# Reading mutations in a minibinder against a DUF2314 domain

The target was a DUF2314 domain-containing protein from Planctomycetia, possibly a single domain of the full protein. Its binding site combined an exposed strand, a hydrophobic patch formed largely by helices, and several polar loops.

Target sequence: MKQLLGVALVIALVGCGKKPVEDKVSYVADDDPGMKAAIEKARTTVSQFTAVLKAPKPTQKGLSVKMAFADGKNTEHMWLSNVTLDGTTFHGIVNNDPEHVKTVKIGDKASIEVKKISDWMYIENKKLVGGYTLRALRDAMPPAERAEMDKSLPFTVD

Starting 63-residue binder: MSEEDVDYPRFAIDDEGRYAAIPPGVRFPPSEAAAARARRSRHRIRMRVVTDEEGRRLTVLDL

All structures and effects on binding came from a prediction model, and none was measured. Each mutant was made from, and compared with, the best design so far, called the reference.

## T51I

Predicted affinity was essentially unchanged by T51I, which was not kept. Neither threonine nor isoleucine at this position in the binder's third strand made lasting contact with the target.

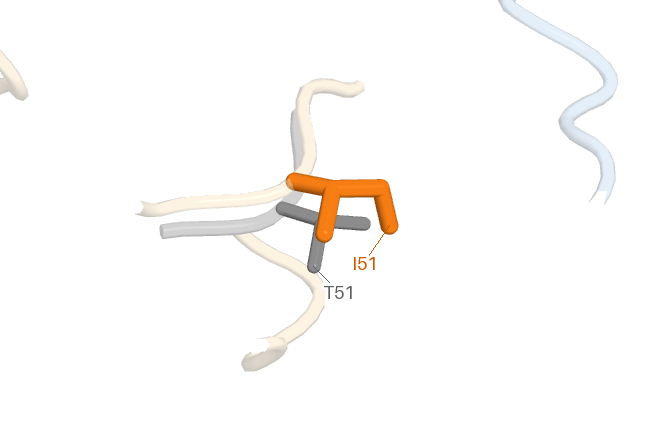
T51I, with no target residue near enough to draw; close-ups show the old side chain in gray, the new in orange and target residues in blue. Each close-up shows one of several predicted models, with close polar atoms joined by dashes; the text counts only contacts that most of the models share.

## A34S + V49R

A34S + V49R was predicted to strengthen binding and became the reference. In the binder's helix, Ala34 had rested against target Tyr27, which Ser34 only grazed. In the third strand, Arg49 likewise had less contact with target Val21 than Val49 had. These looser contacts did not explain the gain, and neither mutation could be credited alone.

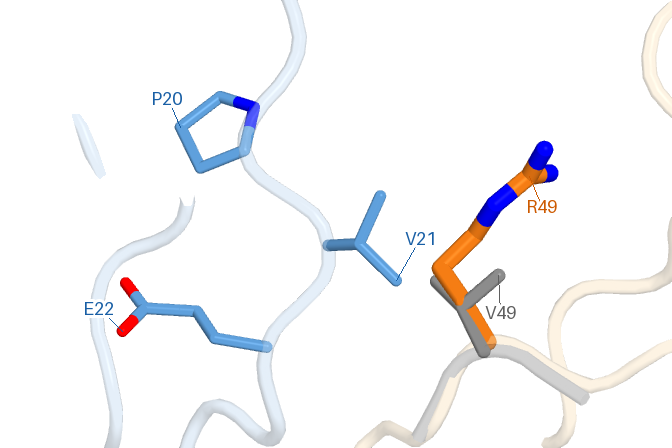
V49R beside target Pro20, Val21 and Glu22.

## R37F

Predicted affinity rose with R37F, and this mutant became the reference. Arg37, in the binder's helix, had hardly reached target Tyr27, whereas Phe37 lay against Tyr27, Val28 and Ala29. A flat, nonpolar ring probably covered this exposed strand better than a flexible, charged chain. Nearby, binder Ser31 gained a hydrogen bond to Tyr27, and binder Arg40 a salt bridge to target Asp31.

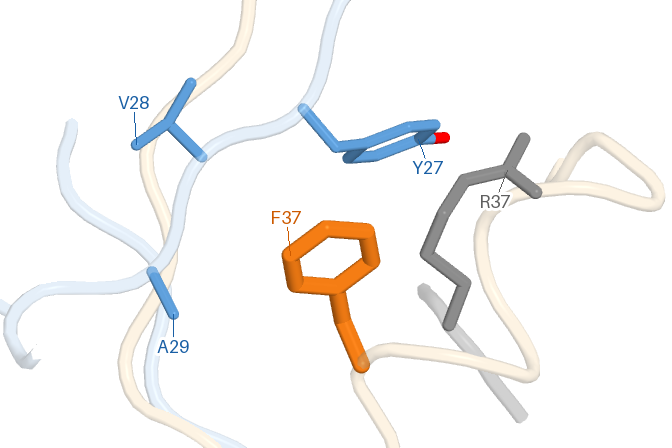
R37F with target Tyr27, Val28 and Ala29.

## R42A

R42A was predicted to be tolerated, without displacing the reference. In the binder's third strand, Arg42 had contacted target Tyr27 and hydrogen-bonded to Asn74. Alanine gave these up but kept the backbone hydrogen bonds to target Thr75 and His77, suggesting that the main chain did the important work here.

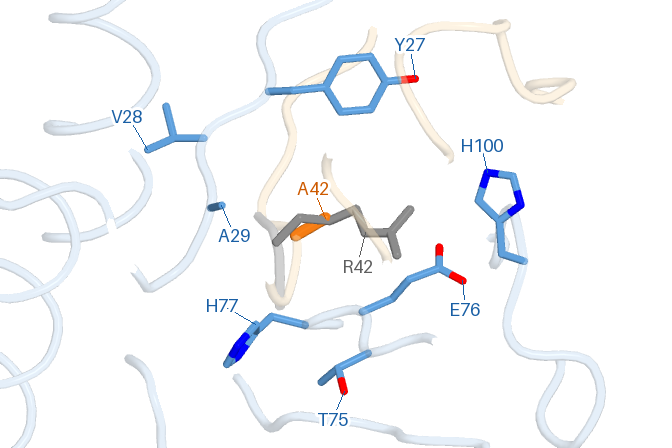
R42A near target Tyr27, Thr75 and His77.

## E4Y + F37V

The E4Y + F37V mutant was expected to be a weaker binder and was dropped. Binder loop residue Glu4 had only brushed target Lys61, and Tyr4 found no stable partner. Val37 lost the ring's contacts with target Tyr27, Val28 and Ala29. Given the result of R37F, that loss was the likelier cause, although the pair was not separated.

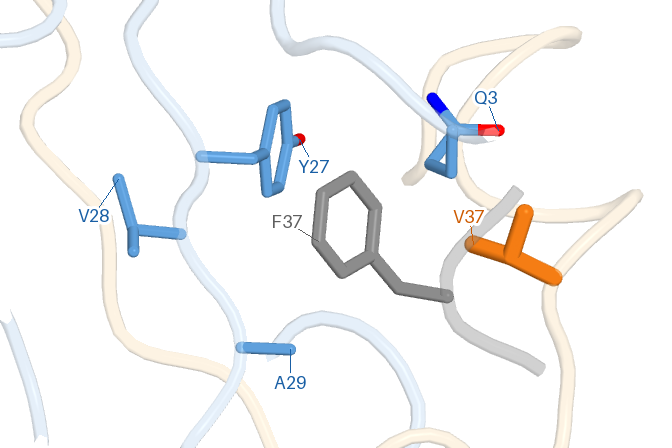
F37V with target Tyr27, Val28 and Ala29.

## S34N

By the model, S34N made the design less likely to bind, so serine stayed. In the current reference, binder Ser34 sat against target Tyr27 and hydrogen-bonded to His100. Asn34 kept the Tyr27 contact but lost that bond, and neighbouring binder Ala33 lost its contact with Tyr27. The larger amide may have fitted poorly where the helix approached the target.

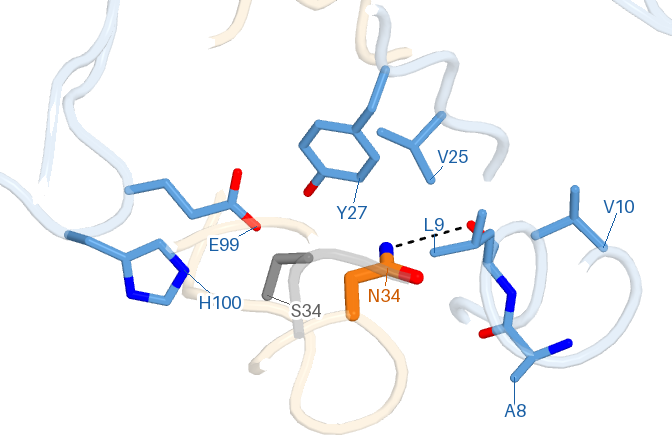
S34N near target Tyr27, Glu99 and His100.

## S41V

Predicted affinity fell with S41V, which was discarded. Ser41, in the loop before the binder's third strand, had hydrogen-bonded to target Asp30 and His77. Valine preserved the backbone bond to Asp30 and the contact with target Thr75, but had no hydroxyl for the side-chain bonds. This polar spot appeared to need a hydrogen-bonding partner.

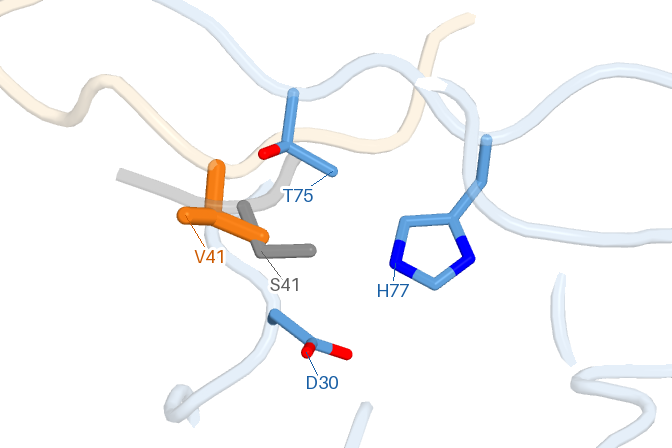
S41V among target Asp30, Thr75 and His77.

## P9N

P9N was predicted to be advantageous and was carried forward as the reference. Pro9, in the binder's N-terminal loop, had nestled against target Trp79, Asn95 and Met121. Asn9 gave up Met121, kept the other contacts and added hydrogen bonds to target Ser64 and Asn95. Its amide probably satisfied polar groups that the proline ring could not. Binder Val6 and Tyr8 also gained contact with target Pro154.

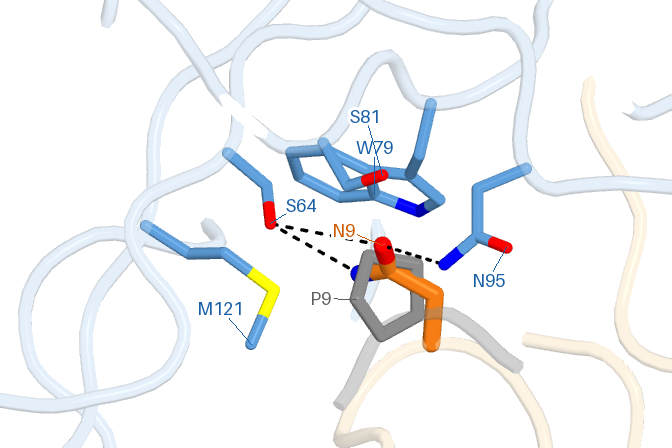
P9N with target Ser64, Trp79, Asn95 and Met121.

## R42K

R42K left predicted affinity about level, and the reference stood. Binder Lys42 retained the contact with target Tyr27 and the backbone bonds to Thr75 and His77, while losing the hydrogen bond to Asn74. As with alanine, arginine's extra bonds seemed dispensable.

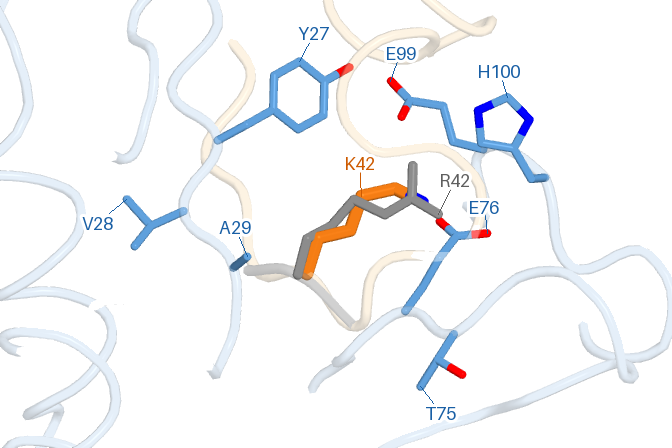
R42K near target Tyr27, Thr75 and Glu76.

## N9Q

The N9Q mutant was expected to bind about as well as the reference and was not adopted. Though longer by a methylene, binder Gln9 still hydrogen-bonded to target Ser64 and Asn95 and lay against Trp79. The amide apparently mattered more than its exact reach.

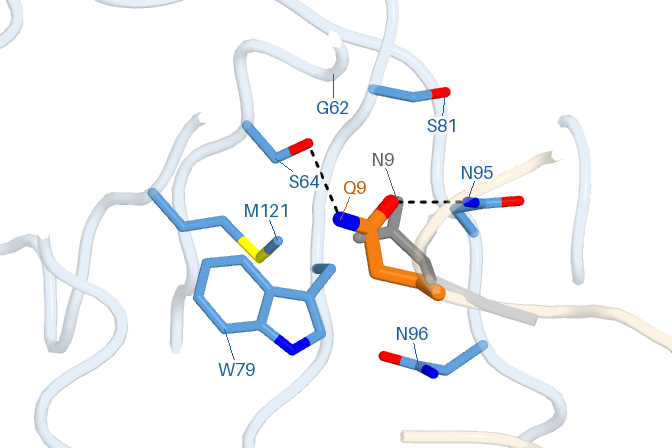
N9Q with target Ser64, Trp79 and Asn95.

## V6M

V6M was predicted to be neutral, so valine remained. Either side chain in this binder loop touched target Pro154, and the longer methionine found no new partner. Binder Asn9 lost its bond to target Asn95, suggesting that this bond was not essential.

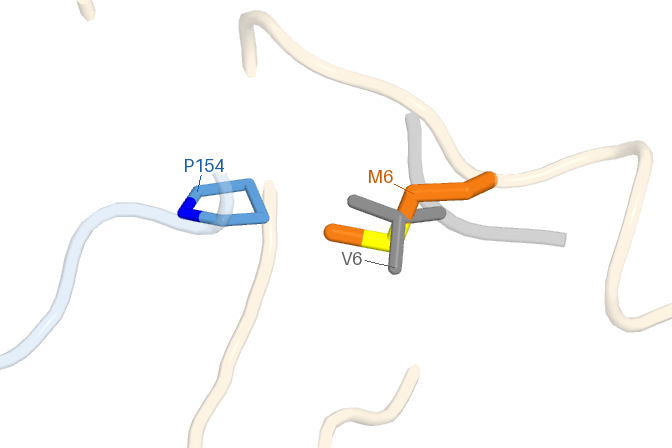
V6M beside target Pro154.

## R42T + R49V

Predicted affinity hardly moved with R42T + R49V, and neither mutation was kept. Binder Thr42 exchanged contacts with target Tyr27 and Asn74 for one with Ala29, again preserving the backbone bonds to Thr75 and His77. Binder Val49 touched target Glu22 just as Arg49 had. Both strand positions seemed permissive, though opposing effects could not be excluded.

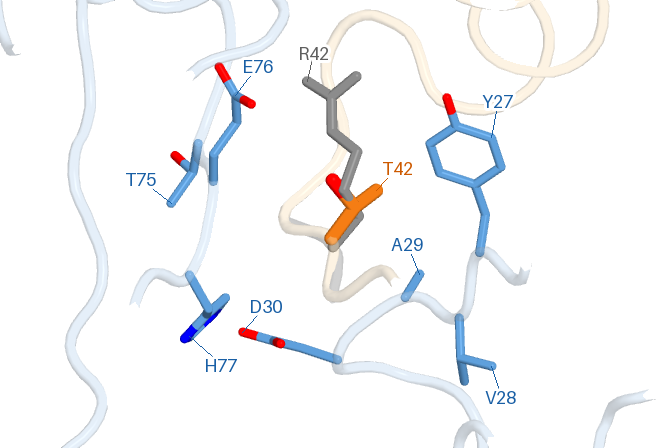
R42T near target Ala29, Thr75 and His77.

## E4D

E4D made no appreciable difference to predicted binding and was set aside. Binder Asp4 formed a salt bridge with target Lys61, which Glu4 had scarcely reached, while binder Arg48 lost its bridge to target Asp23. The changes may have cancelled, and exposed ion pairs often contribute little because water competes for them.

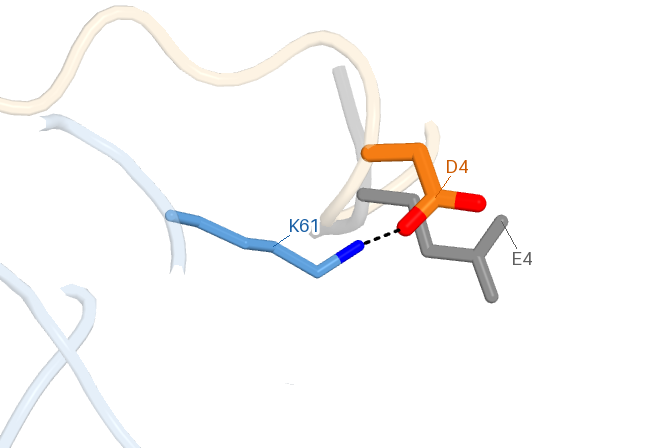
E4D beside target Lys61.

## Y19F + H43A

Y19F + H43A was predicted to be severely damaging and was rejected. In the binder's second strand, Phe19 still touched target Pro154 but lacked tyrosine's hydrogen bonds to the backbone of Ser152 and Leu153.

In the third strand, His43 had hydrogen-bonded to target Asp30, Lys66 and His77 while fitting against Met35, Ile39, Thr133 and Leu137. Ala43 kept only Met35 and Thr133, and even the backbone bond to target Val28 disappeared. Emptying this partly polar pocket was plausibly the greater loss, but neither mutation was tested alone.

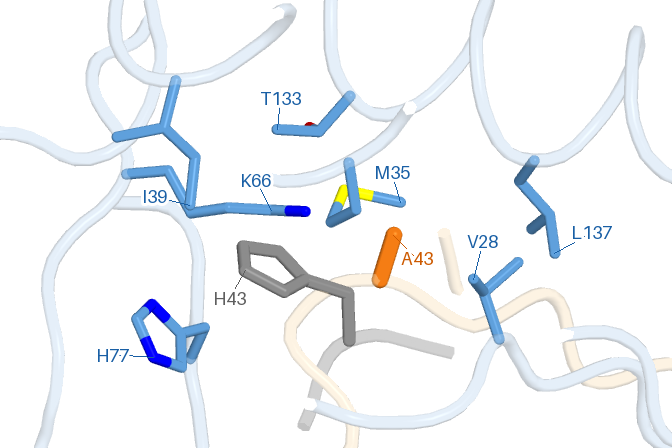
H43A among target Met35, Ile39, Lys66, His77, Thr133 and Leu137.

## P29A

P29A was predicted to weaken binding, and proline was retained. Both residues made only marginal contact with target Glu99, so direct contacts did not explain the result. Proline restricts the backbone and may have held this binder loop in shape. Farther away, binder Phe11 and Tyr19 lost interactions with target Ser152.

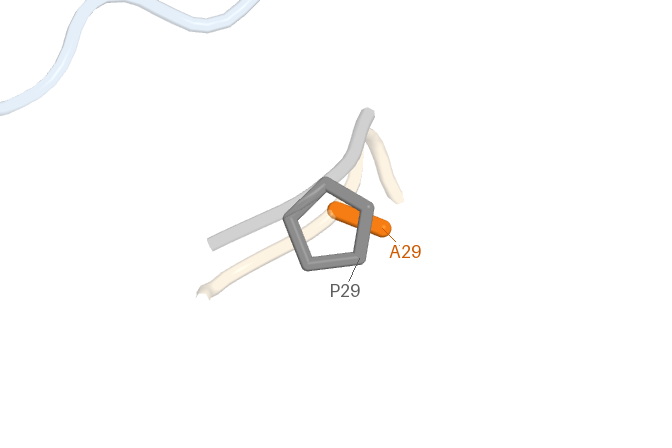
P29A, with no target residue near enough to draw.

## R39Y

By the model, the R39Y mutant was about as likely to bind as the reference, which stayed in place. Binder loop residue Arg39 had only skimmed target Lys73, whereas Tyr39 rested against it and formed a backbone hydrogen bond. Added contact at this edge apparently counted for little.

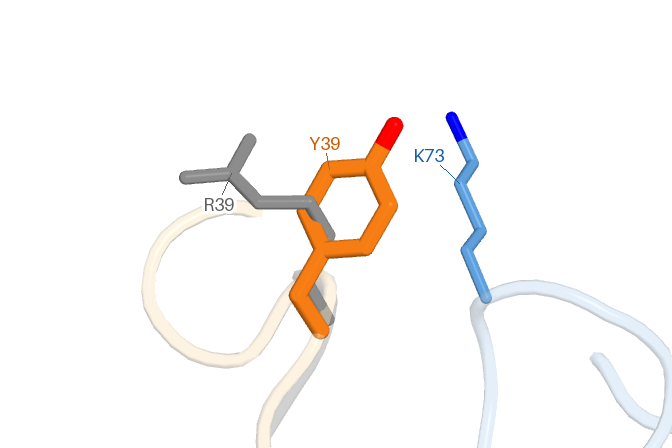
R39Y beside target Lys73.

## The final design

The best design carried P9N, A34S, R37F and V49R, and was expected to be a much stronger binder than the start, with a confidently predicted interface.

Final sequence: MSEEDVDYNRFAIDDEGRYAAIPPGVRFPPSEASAAFARRSRHRIRMRRVTDEEGRRLTVLDL

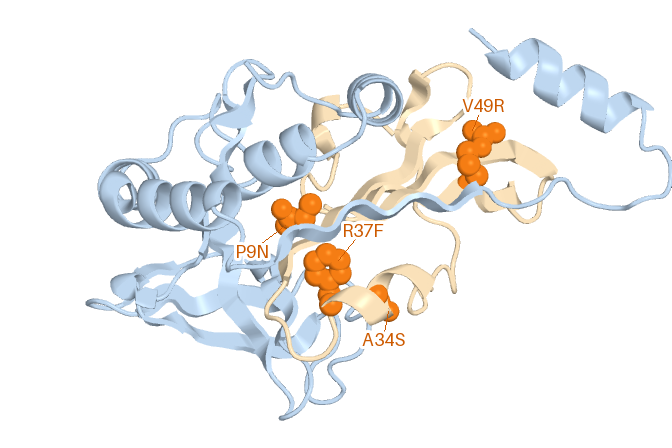
The final complex, with the target in pale blue, the binder in pale orange and side chains that differ from the start as orange spheres.

## What this target wants from a binder

The predictions favored a binder strand whose backbone paired with target Lys24, Ser26 and Val28 through positions 47, 45 and 43, and with Thr75 and His77 through position 42. Binder Ile45 and Leu63 covered the hydrophobic patch around target Leu134, although neither was varied.

Around this core, the model favored an aromatic ring at binder position 37 over target Tyr27 to Ala29, an amide at 9 near target Ser64, serine at 34 and 41, and proline at 29. His43 and Tyr19, which combined ring contacts with hydrogen bonds, were best kept, since replacing them together caused the largest predicted loss.

The predictions argued against shrinking Phe37, enlarging Ser34 to asparagine, removing the Ser41 hydroxyl or replacing Pro29 with alanine. Binder positions 6, 39, 42, 49 and 51 appeared tolerant, and new peripheral contacts from positions 4 and 39 brought no predicted benefit.